# Side-chain swaps in a minibinder against a Tat pathway signal sequence

The target was the Tat (twin-arginine translocation) pathway signal sequence from Spirosoma endophyticum.

Target sequence: MTEYNLNKLTRRKLINLAFTSAAFLAEVTQPAFKLELYYFEGHFIEVSYRKKKPVNEAVHWQICTVNHFPDSPDNTNYLTIYLTQITLPMGKMKN

Starting binder: NKEFDVLLEIFKDNRAQFYGAADGLYAMYKQAFALGKKYAKEAKELYKKYEELMELIEEFEKEV

Folding the sequences together gives this model.
Amino acid sequence: MTEYNLNKLTRRKLINLAFTSAAFLAEVTQPAFKLELYYFEGHFIEVSYRKKKPVNEAVHWQICTVNHFPDSPDNTNYLTIYLTQITLPMGKMKN
Amino acid sequence: NKEFDVLLEIFKDNRAQFYGAADGLYAMYKQAFALGKKYAKEAKELYKKYEELMELIEEFEKEV
């Protein structure tokens, strides 16, 4: 049983938790979408993005969804895409 | 040595996130390991990254 109940957070609060308090683990970037995987107190948090139409050659990513799941064996299937794209860019740990 | 000092300052402001990243890497390692041969290479890489991060954290803790 996790110590935190992420199901009680709004989408905005879950995104804020991922960006301010969770630990960044992995990123999957494709031409049209990007996924980020975070870890917080026994839970994975996944933030998905889609590419917005470029403005002046600048590429912009828009958050599409945010999901979370416990780090339980029942949820291993959600991790497989990240297992082949393992990265840990320390530069994403702000400050 | 200057790179270490920059990372040390980041660590001081983000200690929980560094330990959280180590916990997350270990959790991913356990999942990859449980999947068996198909993901054995990924499991090995995850464990190595976990060890490297824990060693770095230990070095930072000596300085704080």
């Amino acid at each position: 049983m996790t110590e935190y109940n992420l199901n009680k957070l709004t989408r905005r609060k879950l995104i804020n938790l991922a960006f301010t308090s969770a630990a960044f683990l992995a990123e999957v970037t494709q031409p049209a979408f990007k996924l980020e995987l975070y870890y917080f107190e026994g839970h994975f948090i996944e933030v998905s993005y889609r590419k917005k139409k470029p403005v002046n050659e600048a590429v912009h990513w828009q958050i599409c969804t945010v999901n979370h799941f416990p780090d339980s064996p029942d949820n291993t299937n959600y991790l497989t895409i990240y297992l082949t794209q393992i990265t840990l860019p320390m530069g994403k740990m702000k400050n | 040595n200057k790179e270490f000092d920059v990372l040390l300052e980041i660590f001081k402001d983000n200690r929980a996130q560094f330990y959280g990243a180590a916990d997350g890497l270990y959790a991913m390692y356990k999942q990859a390991f449980a999947l068996g041969k198909k993901y054995a290479k990924e499991a090995k890489e995850l464990y190595k990254k976990y060890e490297e991060l824990m060693e770095l954290i230990e070095e930072f803790e000596k300085e704080v």

Every structure and binding effect described here came from computational prediction, not measurement.

## Trial 1: Q17→L, Y39→R, E42→L, L53→E

In the starting binder, the first template, Q17 hydrogen-bonded to the backbone of target T20. Y39 rested on target T80 and L83, E42 on L83 and I86, and L53 grazed M90. The variant with all four swaps was predicted to engage the target far less strongly than the template. It had no reliable pose, so contacts could not explain the loss.

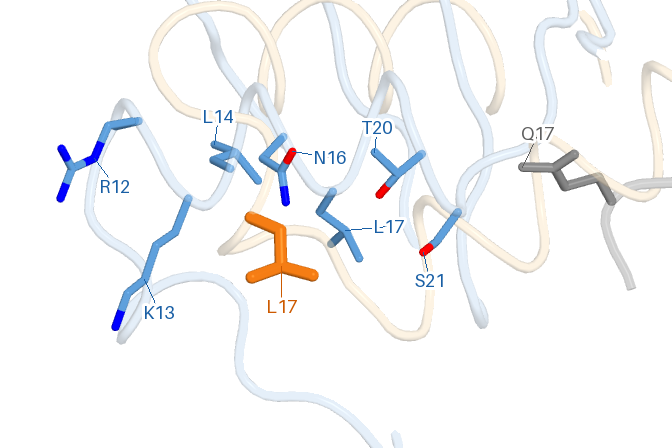
Q17→L overlaid on the template's pose, with the old side chain gray, the new one orange, and target residues including N16, T20 and S21 blue. Each close-up shows one of several predicted models, with close polar atoms joined by dashes; the text goes by what most predictions agree on, which may be fewer bonds.

## Trial 2: V6→I

Binder V6 sat in a loop with no lasting target contact. With isoleucine there, computed binding was on par with the template's, and the swap was dropped. I6 found no steady partner either.

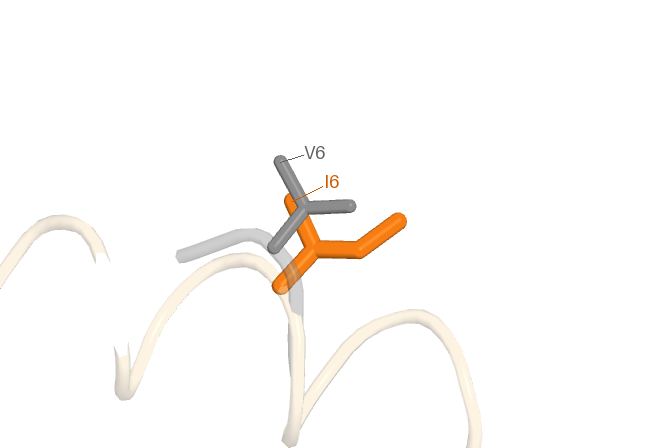
V6→I, with no target residue near enough to draw.

## Trial 3: Q31→H

Q31, in the binder's first helix, hydrogen-bonded to target T76 and the backbone of D71 and S72, and lay against T76 and L79. Histidine was expected to make binding much tighter, and this variant became the template.

H31 hydrogen-bonded to target D71 and T76 and packed against F44, T76 and L79. Binder M28 gained target L79, Y82 and I86, while binder A27 lost D71. The ring probably suited this partly polar, partly greasy site by offering both hydrogen bonds and a flat packing face.

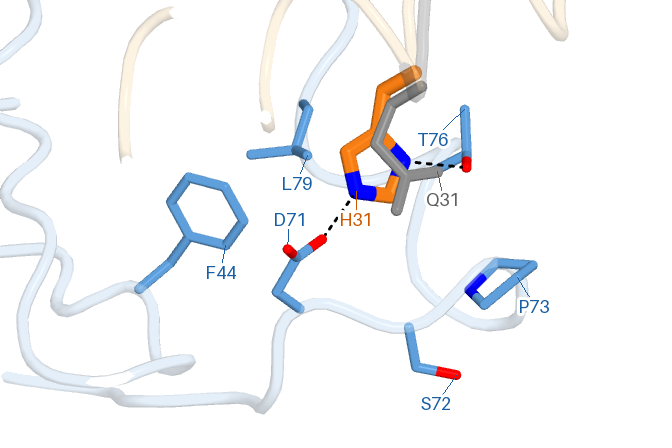
Q31→H among target F44, D71, S72, T76 and L79.

## Trial 4: D23→L, H31→R, Y39→Q, K49→Y

Binder D23 touched target Y39, and H31 occupied the site just described. The binder's own Y39 touched target T80 and L83, and K49 brushed I86 and L88. The variant was modelled as engaging the target much less strongly than the template.

R31 formed a salt bridge with target D71 but gave up F44 and T76, and Q39 only grazed L83. L23 kept target Y39, and Y49 settled on I86 and L88. Lost ring packing at 31 and 39 was a plausible cause, though neither swap was isolated.

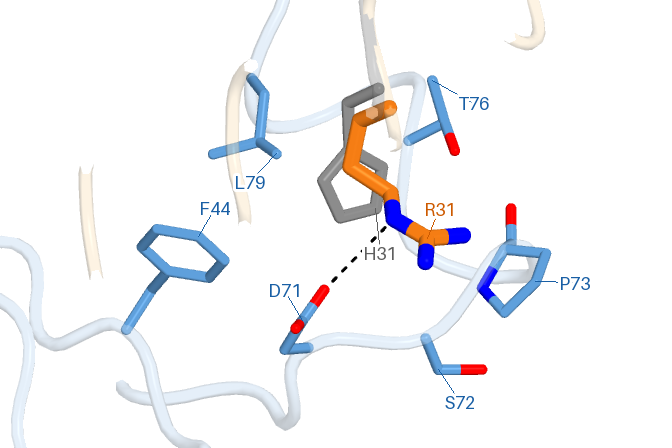
H31→R among target F44, D71, S72, P73, T76 and L79.

## Trial 5: V6→I

Binder V6 still had no steady contact in the template carrying H31. Predicted binding of the isoleucine variant matched the template's, so valine stayed. The extra methylene again found nothing to hold.

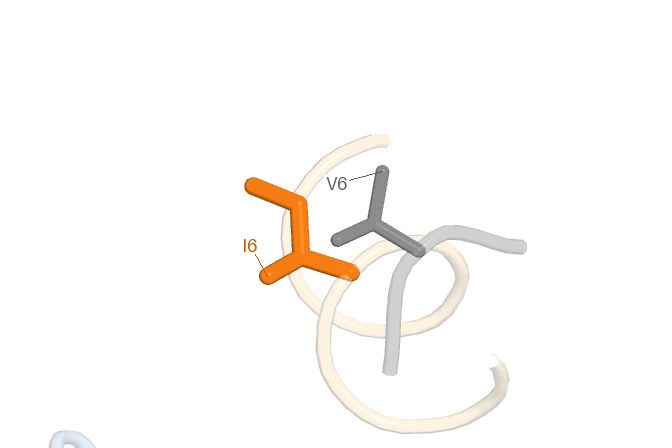
V6→I, with no target residue within drawing range.

## Trial 6: V6→I, L7→N, I10→S, Y47→K

None of these binder residues touched the target steadily: V6 and L7 were in a loop, I10 in the first helix and Y47 in the second. Together, the swaps were predicted to tighten binding, and all four entered the template.

I6 now lay along target M90, G91, K92 and M93, with a backbone-to-backbone hydrogen bond to G91. Binder N1 gained target F19 and a hydrogen bond to Y38, while binder A21 lost P89 and M28 lost Y82. N7, S10 and K47 made no steady contacts. Since V6→I alone had changed little, one or more of its companions may have let the binder's N-terminal stretch settle onto the target.

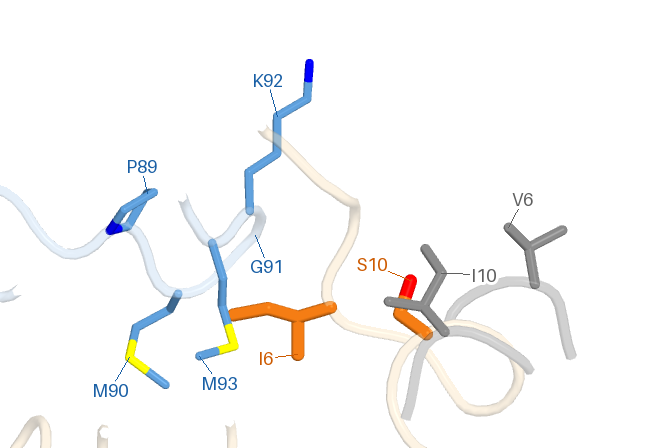
V6→I and I10→S with target P89 through M93, the old binder overlaid on the new pose.

## Trial 7: G24→W

G24, in the binder's first helix, lightly touched target L25 and Y39. The tryptophan variant was predicted to engage the target far less strongly than the template.

W24 packed against target L25, Y39 and I86, but binder N1 lost F19 and Y38, and Q17 lost its bond to T20. The bulky ring probably shifted the binder, buying local contact at the expense of contacts farther away.

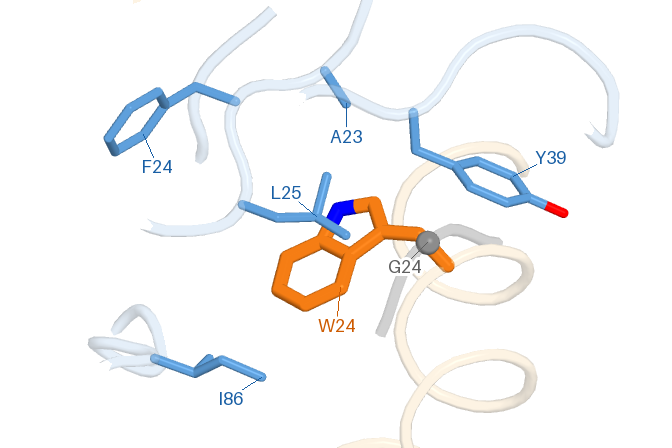
G24→W beside target L25, Y39 and I86.

## Trial 8: D23→Q

Binder D23, in the first helix, leaned on target Y39. The glutamine variant's computed binding was about level with the template's, and aspartate stayed. Q23 made the same contact, suggesting that the negative charge mattered little.

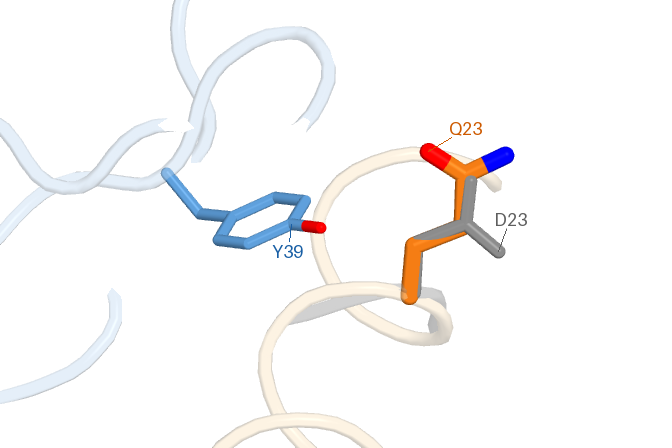
D23→Q beside target Y39.

## Trial 9: F18→L, A21→T, Y39→M, E42→G

Binder F18 touched target M93, and A21 skimmed A23, L25, L88 and M93. Binder Y39 lay on target T80 and L83, and E42 on L83 and T84. These swaps were expected to weaken binding greatly. No trustworthy pose emerged, leaving the cause open, although threonine and glycine both generally favor helices less than the residues they replaced.

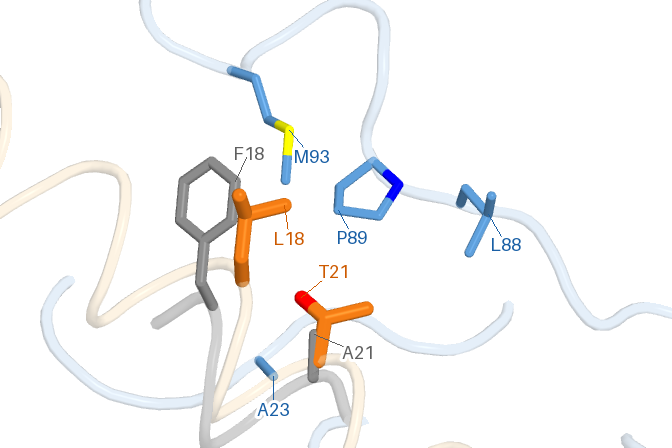
A21→T and F18→L near target A23, L88, P89 and M93.

## Trial 10: F18→V

F18, in the binder's first helix, rested on target M93. The valine variant was predicted to engage the target about as strongly as the template, which was retained. V18 still reached M93, and binder Q17 moved its hydrogen bond from the backbone of target T20 to that of A22. An aromatic ring seemed unnecessary here.

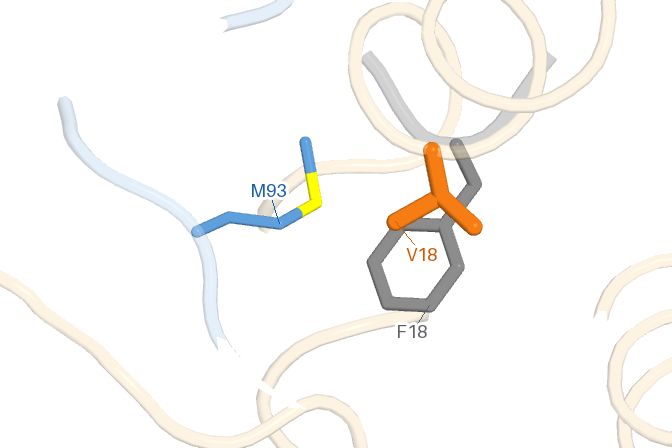
F18→V beside target M93.

## Trial 11: M28→W

From the first helix, binder M28 reached a hydrophobic patch formed by target L37, F44, L79, L83 and I86. Modelled binding of the tryptophan variant was weaker than the template's.

W28 kept target L79, L83 and I86 and added L25, A26 and Y82, but lost L37 and F44. Flexible methionine probably fitted a recess that the rigid ring could not follow.

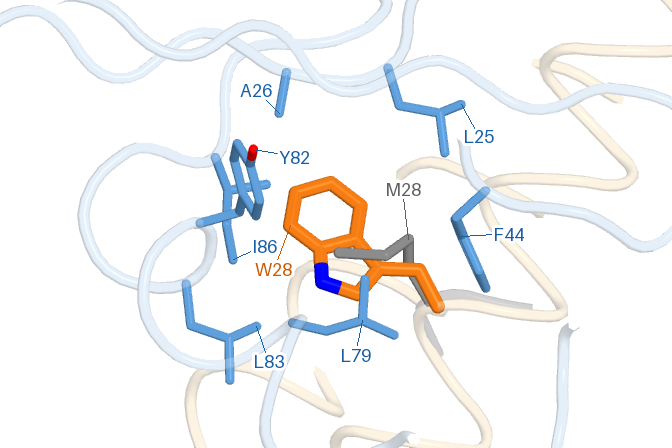
M28→W among target L25, F44, L79, Y82, L83 and I86.

## Trial 12: N1→I

Binder N1 touched target F19 and K94 and hydrogen-bonded to Y38. Putting isoleucine there was predicted to weaken binding.

I1 made only a backbone hydrogen bond to target F19. Binder K2 gained target F24 and a salt bridge with E27, but also approached the like-charged K34, and binder I6 lost K92. Asparagine's polar side chain may have helped position the terminus.

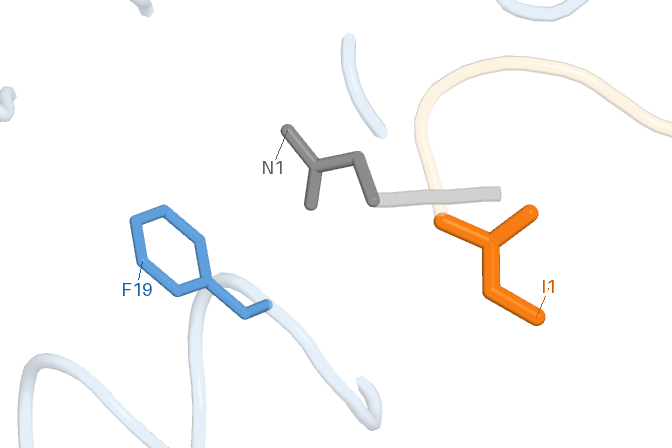
N1→I beside target F19, the old binder overlaid on the new pose.

## Trial 13: L25→I, Y39→K, E42→R, E52→L

Binder L25 touched target L88, binder Y39 and E42 together covered T80, L83 and T84, and E52 had no steady partner. The variant was computed to engage the target less strongly than the template.

I25 kept target L88, R42 touched L83 and hydrogen-bonded to its backbone, and L52 brushed M90. K39 only skimmed target L83 and T84, so lost tyrosine packing was one possible cause among the four swaps.

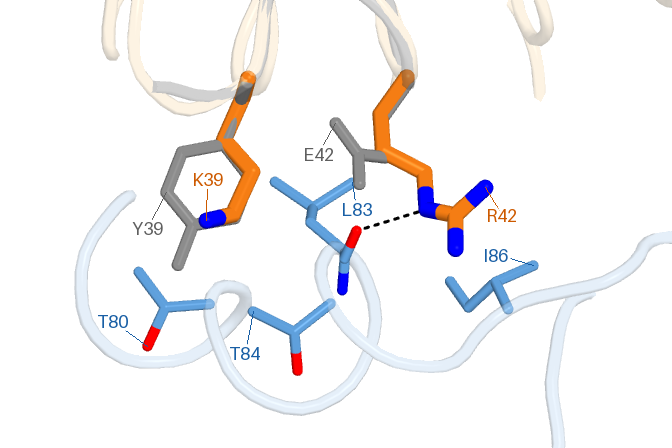
E42→R and Y39→K near target T80, L83, T84 and I86.

## Trial 14: K2→M, F4→L, Y39→E, L53→I

In the binder's short strand, K2 and F4 paired backbone to backbone with target N95 and M93, and F4 also packed against M93. Binder Y39 touched target T80 and L83, and L53 grazed M90. Predicted binding of this variant was far weaker than the template's.

Both strand bonds disappeared as M2 moved to target F19, F24 and Y38, and L4 to M90. E39 and I53 had no steady contacts. Losing strand pairing and tyrosine packing together probably outweighed the new hydrophobic contacts.

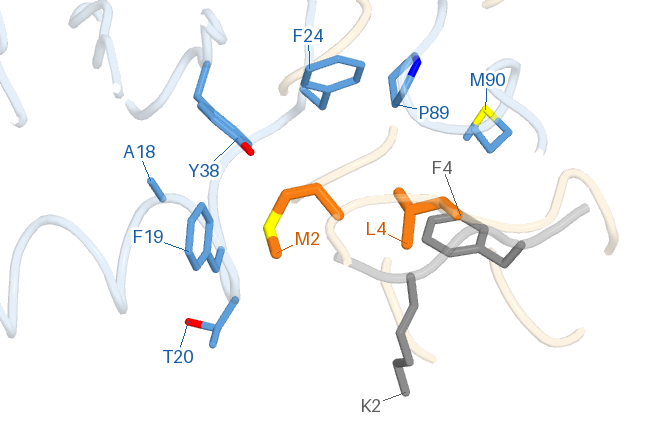
F4→L and K2→M with target F19, F24, Y38, P89 and M90.

## Trial 15: I6→P

Binder I6 lay along target M90 through M93 and shared a backbone hydrogen bond with G91. Proline was expected to make binding much weaker. There was no dependable pose to inspect, but proline restricts the backbone and lacks an amide hydrogen, either of which could have disrupted the pairing.

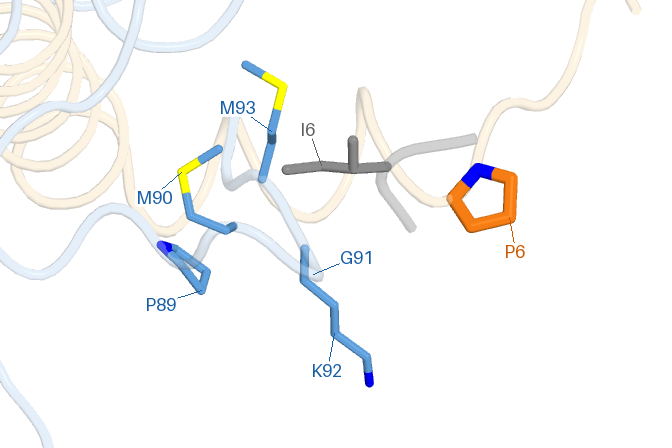
I6→P overlaid on the template's pose, beside target P89 through M93.

## Trial 16: K30→R, Y39→V, E42→Q, L46→F

Binder K30 formed a salt bridge with target D71, binder Y39 and E42 covered T80, L83 and T84, and L46 touched I86. The variant was predicted to engage the target less strongly than the template.

R30 kept the bridge, F46 shifted to target L83 and L88, and V39 and Q42 only brushed L83 and T84. Looser packing on that part of the target may have been responsible, but no single swap could be blamed.

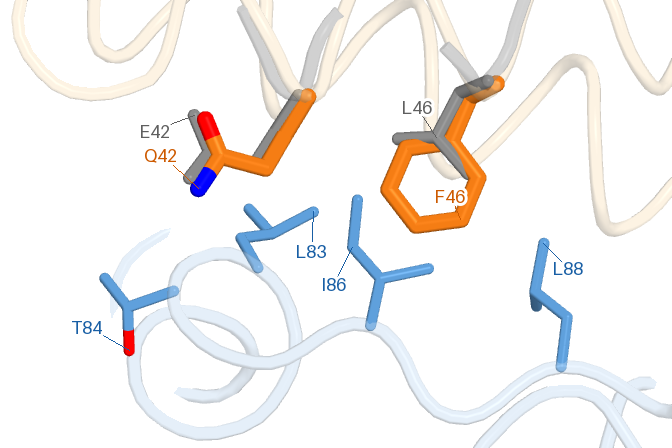
E42→Q and L46→F near target L83, T84, I86 and L88.

## Trial 17: F4→W

Binder F4 held target M93 through packing and a backbone hydrogen bond. Computed binding of the tryptophan variant fell below the template's.

W4 lay on target P89 instead, binder N1 lost F19 and Y38, and I6 lost K92. The larger ring apparently pulled the strand out of place.

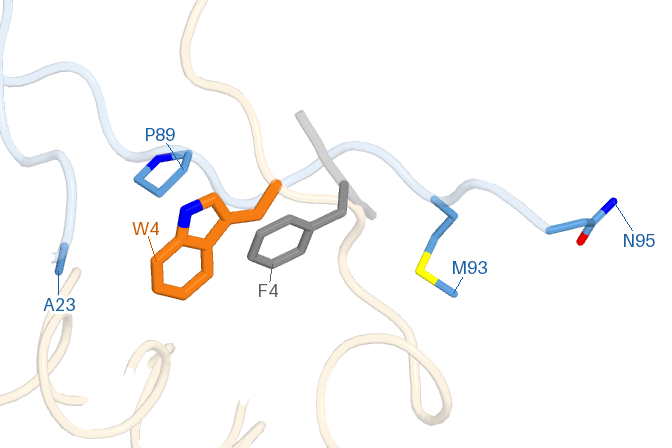
F4→W with target A23, P89, M93 and N95.

## Trial 18: F4→T, I6→W, H31→L, L53→F

Binder F4 and I6 held the target's M90 to M93 stretch, H31 linked F44, D71, T76 and L79, and L53 grazed M90. Adding these swaps was predicted to weaken binding.

T4 only brushed target M90 and W6 touched P89 and K92, both without the old backbone bonds. L31 packed against target D71, P73, T76 and L79 but made no hydrogen bonds, and F53 had no steady contact. Binder K30 also lost its salt bridge. Greasy contacts probably could not replace the polar ones, though the swaps were not separated.

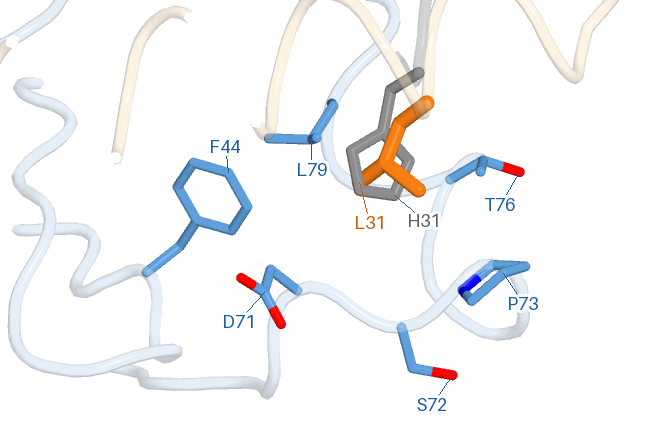
H31→L among target F44, D71, P73, T76 and L79.

## The best design and what the target wants

The best design came from trial 6 and carried Q31→H, V6→I, L7→N, I10→S and Y47→K. It was predicted to bind far more strongly than the start, with a confidently modelled interface.

Final binder: NKEFDINLESFKDNRAQFYGAADGLYAMYKHAFALGKKYAKEAKELKKKYEELMELIEEFEKEV

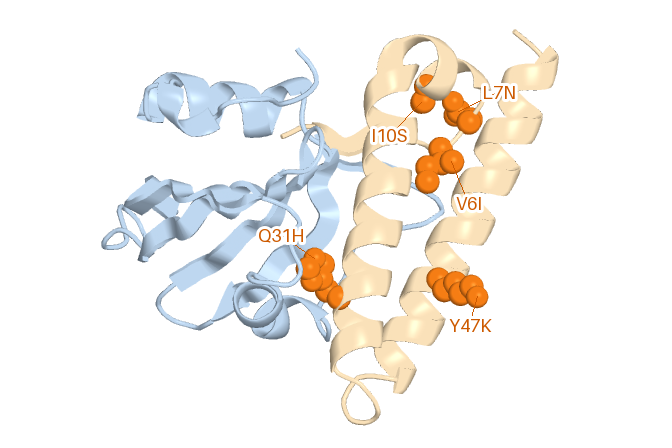
The whole final complex, with the target pale blue, the binder pale orange and side chains that differ from the start as orange spheres.

In the binder's first helix, the predictions favored histidine at 31, where it could pack against target F44 and L79 while hydrogen-bonding to D71 and T76. They preferred flexible methionine at 28 and tiny glycine at 24 over tryptophan. Positions 18 and 23 were more forgiving, accepting valine and glutamine respectively.

They also favored an N-terminal stretch laid along the target's C-terminal end. Binder K2, F4 and I6 paired with the backbone of target N95, M93 and G91, with phenylalanine and isoleucine adding hydrophobic packing, while polar N1 bonded to target Y38. I6 made its contacts only when introduced with N7, S10 and K47.

Around target T80, L83, T84 and I86, the favored design kept binder Y39, E42 and L46. Every variant lacking that tyrosine had weaker predicted binding, so its ring looked worth keeping, although it was never swapped alone. The clearest things to avoid, according to the predictions, were tryptophan at binder positions 4, 24 or 28, proline at 6 and isoleucine at 1.